Mutations in a minibinder against ribosomal protein uL10

The target is large ribosomal subunit protein uL10 from Alphaproteobacteria.

Target sequence: MDRAQKAAMVEWIGGVFDKNAVVVVANGGLSVAEMSELRGELRKAGANMKVVKNRLARIAISGKPSEKIADLFRGPTAIAYSEDPVAAAKAVDSYAKKNPKLAILGGAMGEETLDDAGVKALAAMPSREELLASIVQTIMSPAANLVGAVTAPGAQIAGVLETLEKREAA

Starting binder sequence: SLEILERIAKRFFKKFDNAEAKDIKEARKIKSRKKQRKAIAKIKLMFRAKRWLLKRAVRKVRERLIAQMAANNS

Structure prediction before any mutation:
Amino acid sequence: MDRAQKAAMVEWIGGVFDKNAVVVVANGGLSVAEMSELRGELRKAGANMKVVKNRLARIAISGKPSEKIADLFRGPTAIAYSEDPVAAAKAVDSYAKKNPKLAILGGAMGEETLDDAGVKALAAMPSREELLASIVQTIMSPAANLVGAVTAPGAQIAGVLETLEKREAA
Amino acid sequence: SLEILERIAKRFFKKFDNAEAKDIKEARKIKSRKKQRKAIAKIKLMFRAKRWLLKRAVRKVRERLIAQMAANNS
Repeated sequence: MDRAQKAAMVEWIGGVFDKNAVVVVANGGLSVAEMSELRGELRKAGANMKVVKNRLARIAISGKPSEKIADLFRGPTAIAYSEDPVAAAKAVDSYAKKNPKLAILGGAMGEETLDDAGVKALAAMPSREELLASIVQTIMSPAANLVGAVTAPGAQIAGVLETLEKREAA
Repeated sequence: SLEILERIAKRFFKKFDNAEAKDIKEARKIKSRKKQRKAIAKIKLMFRAKRWLLKRAVRKVRERLIAQMAANNS
């Protein structure tokens, strides 16, 4: 990999950490068939996986809040990532329970980092749809709105619903 | 405008802070210290995921507004 390719990869990895929830895993000897199965399960869940060079990953997150997990990038590692906060964690945890060759090392959700126990707890969380429904309920709580509202409730709600709907449509 | 978006976002994040605090307050009523700690950790992680989703939604709307402002200034 030449210098320009390394720089492009570093920028790509940085973008992944900026825009996605990321899980870092250790590959303890998965076969080609096992790796293909894992990638397929990730894709079904709306997530992706990429094997990245550890040095490039550490460079890419240097200076970012996710830098705290730089030490996870030692040995044969890969990143599983998704715009959905739980999808990669759920798919990776499900696979790791069936195949001990895959180990969860930790992860990052933007500025917040997770150890392996945190990723496993994230995998146990409700689905994306349930989380979105809970968000709408919290935002549209009548008691909170009535206390502070002098605004047009329909415009507030429409803006939030449009934002959340557009995220799901993507 | 961007100022309106940021004000709305701040209000919604405040609602999450209040809802999280309420849930944690209820969880502290659990007698078992082990179960209480597990419940509080679960609540905190749940709201971290919810804030992630809201932050992404706000960012997408912000980017759209900035693009519209640039197009209108051409």

All structures and binding outcomes here are computed, and none has been measured.

1. Binder L45, in helix 2, rests against target A121, L122 and M125. Does the L45V candidate gain or lose affinity compared with the parent sequence, meaning the best design so far? Prediction: Neither; affinity is about the same, and L45 stays. Valine reaches the same three residues, so a smaller hydrophobic side chain seems sufficient, although binder M46 loses touch with target P126 and L131.

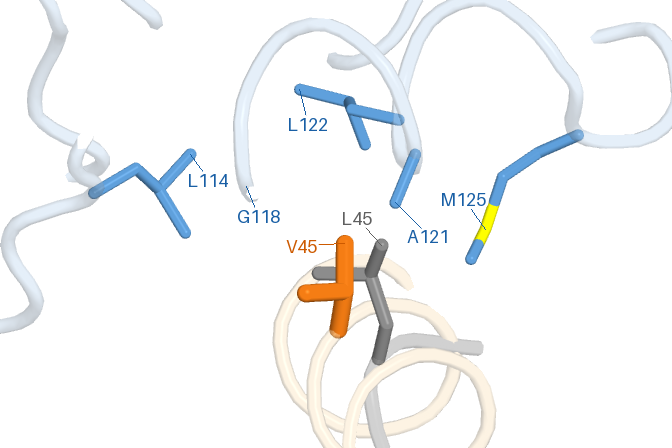
L45V beside target A121, L122 and M125, with the old side chain gray, the new one orange and target residues blue. Only one of the repeated predictions is pictured each time, with dashes for its possible hydrogen bonds; only those that persist from model to model count as bonds in the text.

2. Binder K50, in helix 2, lies against target L131 and I135 and hydrogen-bonds to S134. Would K50F hold the target more firmly than the parent sequence does? Prediction: No, far less firmly. The candidate has no reliable modelled pose, so its contacts are unknown. Phenylalanine cannot supply the side-chain hydrogen bond, and its ring may fit poorly.

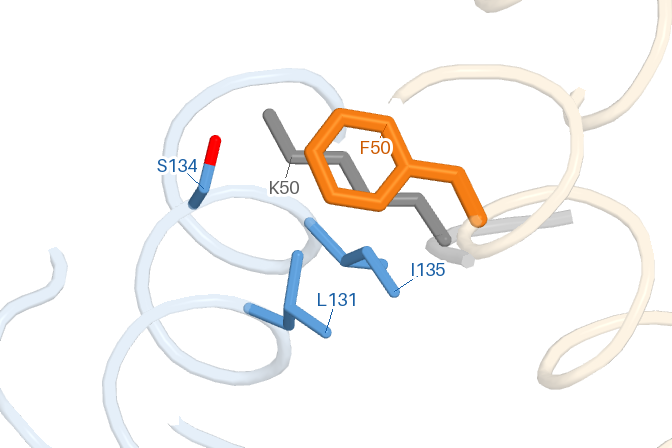
K50F with target L131, S134 and I135.

3. Binder A19, in helix 1, only grazes target T138. What is the binding outcome of A19G? Prediction: A reduction. Glycine makes no lasting contact, binder F12 loses target V160, and binder K15 and F16 lose their contacts with target I139. Glycine's flexibility may loosen the helix that positions these residues.

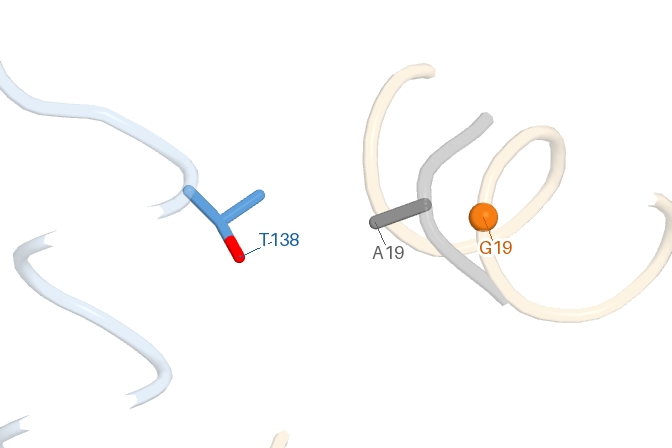
A19G with target T138.

4. Binder M46, in helix 2, touches target M125, P126 and L131. Claim: the M46I candidate and the parent sequence bind about equally. True or false? Prediction: False; the candidate binds worse. Isoleucine keeps M125 and P126 but misses L131, and binder W52 loses its hydrogen bond to the target E83 backbone. The branched side chain probably lacks methionine's reach.

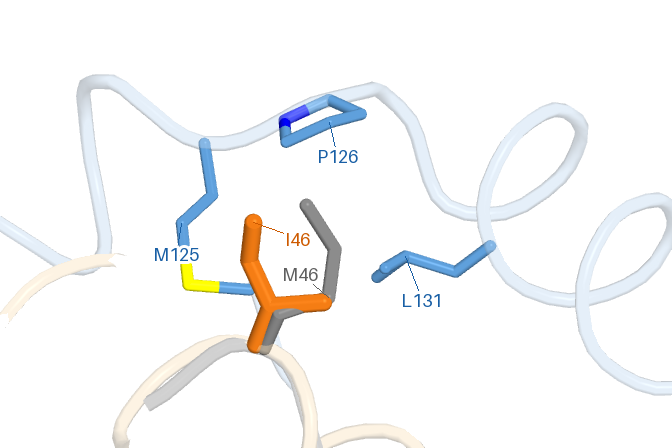
M46I with target M125, P126 and L131.

5. Binder K60, in helix 2, has no consistent contact with the target. Is binding diminished in the K60E candidate? Prediction: Yes, greatly, and no dependable pose emerges. Direct contacts do not explain this. The reversed charge may be repelled by acidic target residues such as E83.

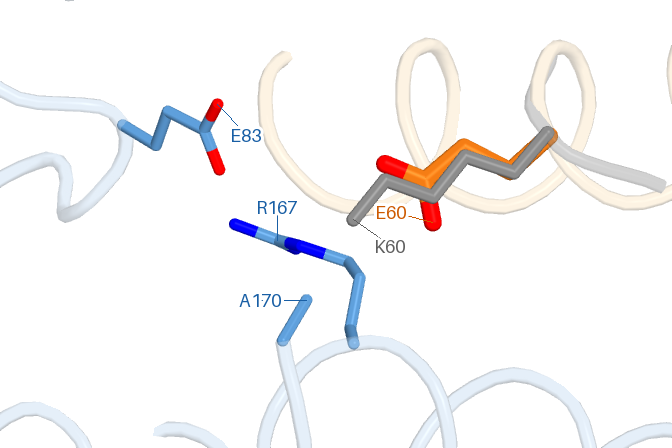
K60E laid onto the parent sequence's pose, with target E83, R167 and A170.

6. Binder K50 still meets target L131, S134 and I135. True or false: K50I makes a weaker binder. Prediction: True, it becomes weaker, and its placement on the target is uncertain. The loss is smaller than with phenylalanine, but both results suggest that hydrophobic bulk cannot replace lysine's flexible chain and polar tip.

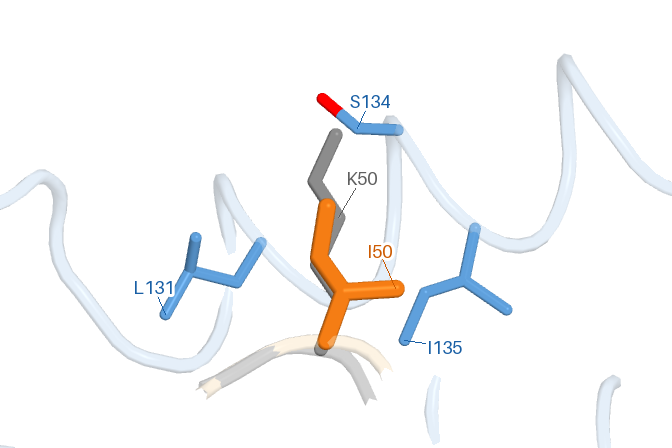
K50I with target L131, S134 and I135.

7. Binder W52, in helix 2, sits among target K19, N20, A21, P85, M109 and G110 and hydrogen-bonds to the E83 backbone. Does the W52F candidate gain or lose affinity? Prediction: It gains affinity and becomes the parent sequence. Phenylalanine gives up K19 and the hydrogen bond but keeps the rest. No new contact accounts for the gain; the smaller ring may simply fit this site more comfortably.

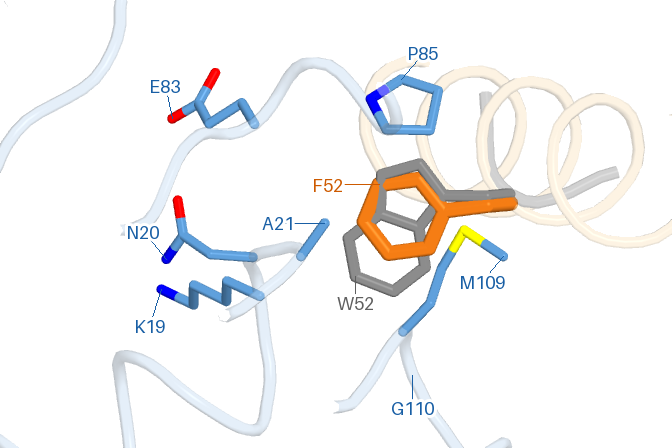
W52F with target K19, N20, A21, E83, P85, M109 and G110.

8. Binder I4, in helix 1, leans on target E165, E168 and A169. Would I4A leave the target more firmly bound? Prediction: No, about as firmly, so I4 stays. Alanine touches only E168, while binder K15 adds packing against target I139. The contacts lost near the binder's end apparently contribute little.

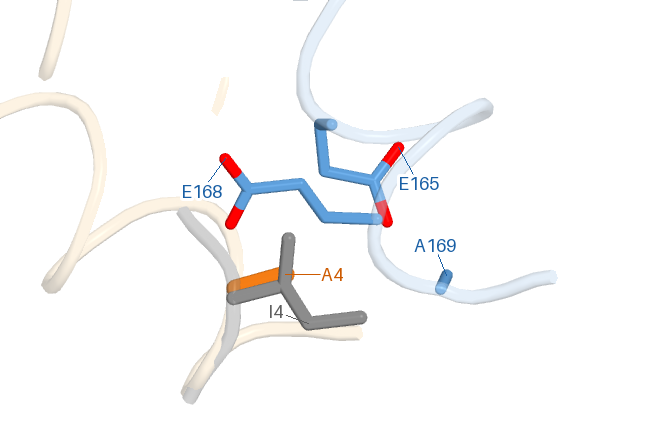
I4A with target E165, E168 and A169.

9. Binder K15, in helix 1, hydrogen-bonds to the backbone of target I139. What does K15Y do to binding? Prediction: It reduces it. Tyrosine instead lies against target A143 and A144 and bonds to the A144 backbone. The pose shifts: binder I4 and L5 meet target P153, and L5 also meets I157, while binder S1 and I4 leave target E165, and I4 leaves E168. The new contacts seem not to repay the displacement.

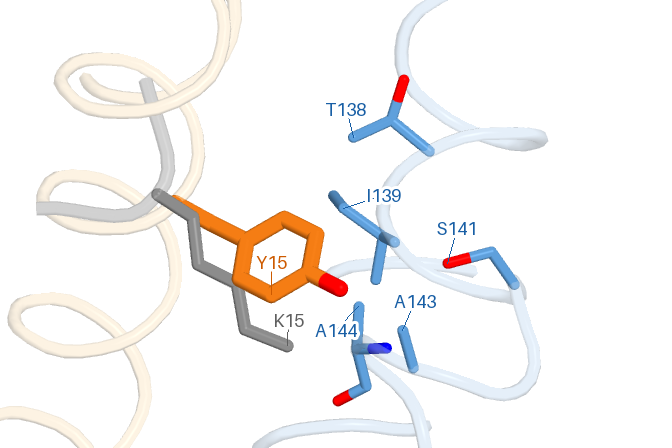
K15Y with target T138, I139, S141, A143 and A144.

10. Binder R48, in helix 2, packs against target E112 and forms a salt bridge with it. Claim: the R48K candidate and the parent sequence bind about equally. True or false? Prediction: True, and R48 stays. Lysine preserves both interactions, suggesting that either positive residue serves. Elsewhere, binder K55 gains a salt bridge to target E111, and binder F52 loses target G110.

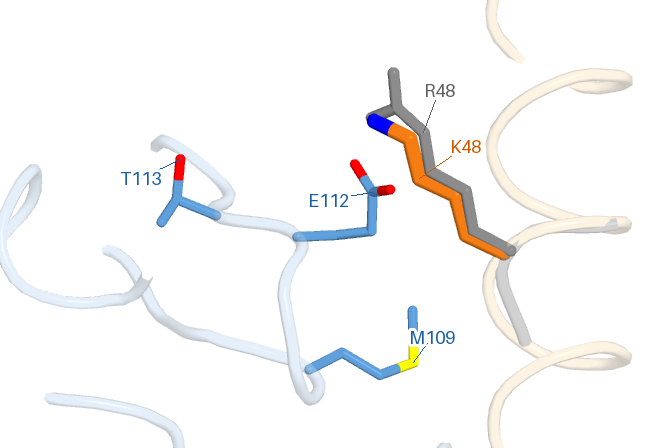
R48K with target M109, E112 and T113.

11. Binder R59, in helix 2, just brushes target K19. Is binding diminished by R59W? Prediction: No, it is essentially unchanged, and the mutation is not kept. Tryptophan settles against K19. Binder K60 gains a salt bridge to target E83, while binder R56 loses its packing there. These changes may offset one another.

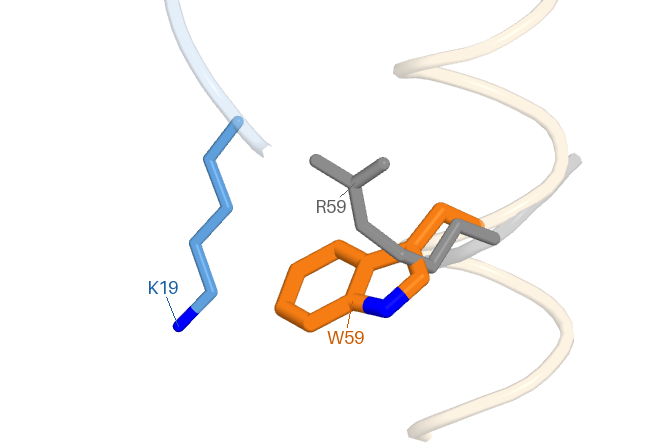
R59W with target K19.

12. Binder R56, in helix 2, hydrogen-bonds to the target K19 backbone and meets target E83 through packing and a salt bridge. True or false: R56Q weakens binding. Prediction: False, binding strengthens, and this candidate becomes the parent sequence. Glutamine keeps the K19 bond and E83 packing, and trades the salt bridge for a hydrogen bond to the E83 backbone. A shorter, neutral amide may suit these backbone groups better.

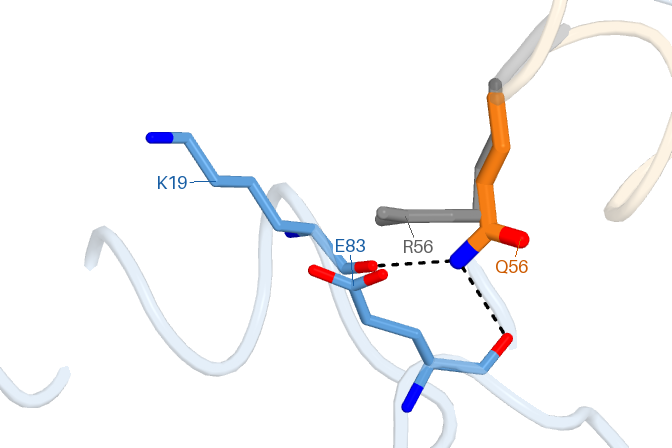
R56Q with target K19 and E83.

13. Binder R7, in helix 1, forms a salt bridge with target E168. Does the R7K candidate gain or lose affinity? Prediction: Neither; affinity is conserved, and R7 stays. Lysine finds no stable partner on the target, so this salt bridge appears dispensable.

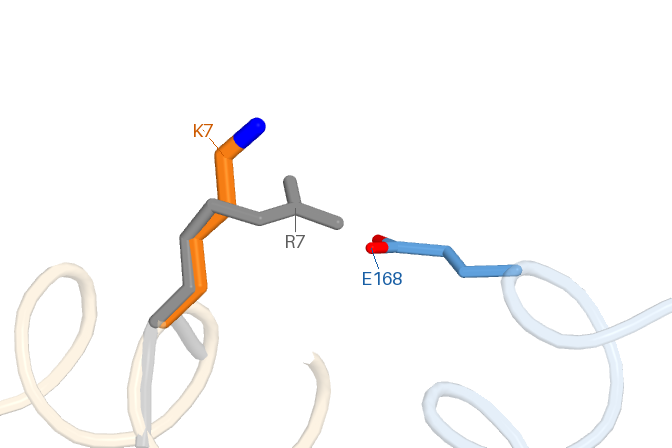
R7K with target E168.

14. Binder F16, in helix 1, presses against target I135, T138 and I139. Would F16L hold the target more firmly than the parent sequence does? Prediction: Yes, more firmly, and the mutation is carried forward. Leucine retains only T138, while binder L53 gains contact with target R128. Removing the ring may let the neighbouring helix settle better, though the contacts alone do not establish this.

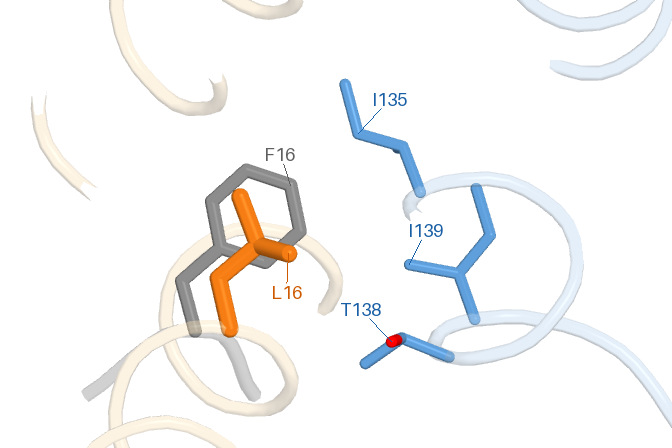
F16L with target I135, T138 and I139.

15. Binder V58, in helix 2, makes only glancing contact with target L161. What is the binding outcome of V58L? Prediction: No meaningful shift, so V58 stays. Leucine also scarcely reaches L161, which suggests that its extra length buries little additional surface.

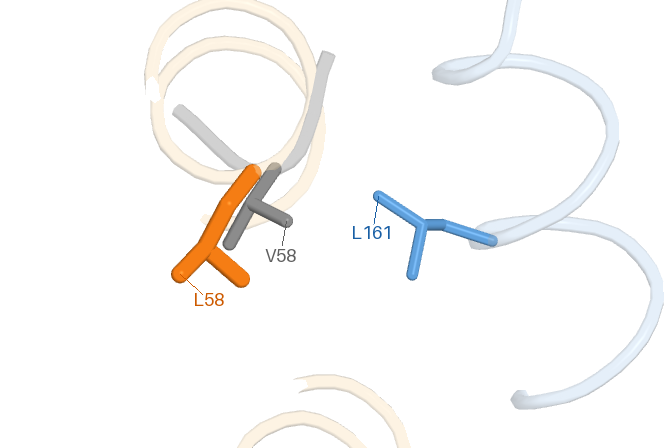
V58L with target L161.

16. Binder A49, in helix 2, nestles against target P85 and M109. Claim: the A49T candidate and the parent sequence bind about equally. True or false? Prediction: True, and A49 stays. Threonine keeps M109 and exchanges P85 for target L122 and L131. Binder L5, K55 and R59 gain contacts with target L161, E111 and D18 respectively, while binder L53 loses target I135. The site seems to accommodate threonine without net benefit.

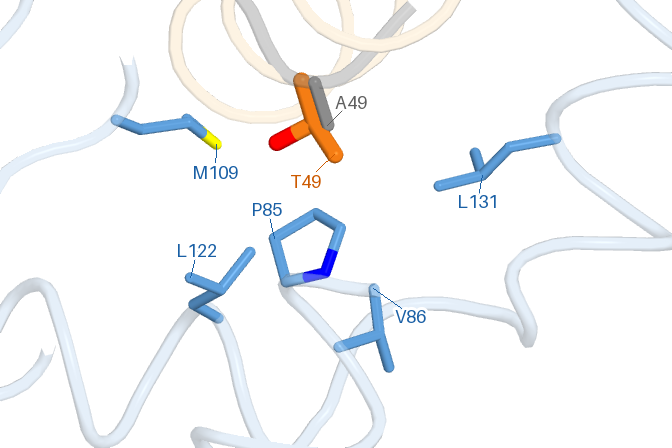
A49T with target P85, V86, M109, L122 and L131.

17. Binder R59 remains at the fringe of target K19. Is binding diminished in the R59E candidate? Prediction: No, it is about the same, and R59 stays. Glutamate forms no persistent contact, despite its opposite charge to K19, and binder Q56 loses its packing against target E83. Together with R59W, this suggests a tolerant position.

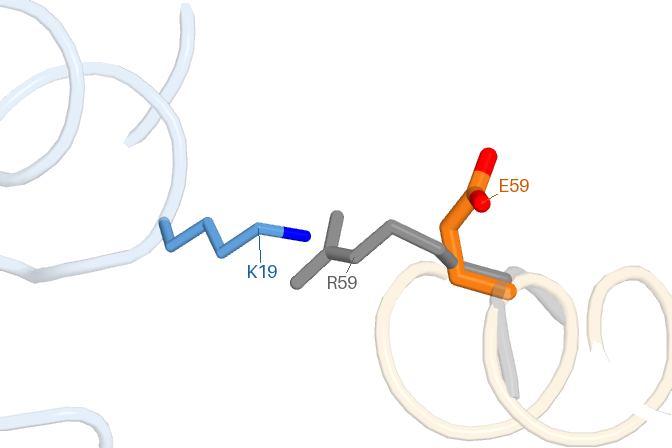
R59E with target K19.

The best design overall carries W52F, R56Q and F16L, and is predicted to bind far better than the starting sequence.

Final binder sequence: SLEILERIAKRFFKKLDNAEAKDIKEARKIKSRKKQRKAIAKIKLMFRAKRFLLKQAVRKVRERLIAQMAANNS

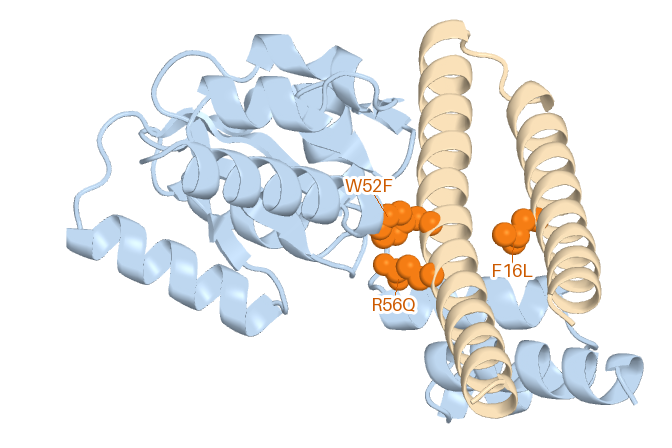
The final complex, with the target pale blue, the binder pale orange and the side chains changed by F16L, W52F and R56Q as orange spheres.

The predictions favor a largely hydrophobic interface with side chains of moderate size. On binder helix 2, they prefer phenylalanine to tryptophan at 52, against target P85 and M109, and methionine to isoleucine at 46, beside target M125. Position 45 accepts leucine or valine, and 49 accepts alanine or threonine. On helix 1, they prefer leucine to phenylalanine at 16. Binder I8, F12, L53 and V61 also pack broadly in the model, although no candidate tests them.

Among the binder's polar positions, the predictions favor lysine at 50 for target S134, lysine at 15 for the target I139 backbone, and glutamine at 56 for the target E83 backbone. Either arginine or lysine at 48 pairs with target E112. Binder positions 4, 7, 58 and 59 tolerate the mutations tried. The changes to avoid, all expected to weaken binding, are phenylalanine or isoleucine at 50, glutamate at 60, glycine at 19, tyrosine at 15 and isoleucine at 46.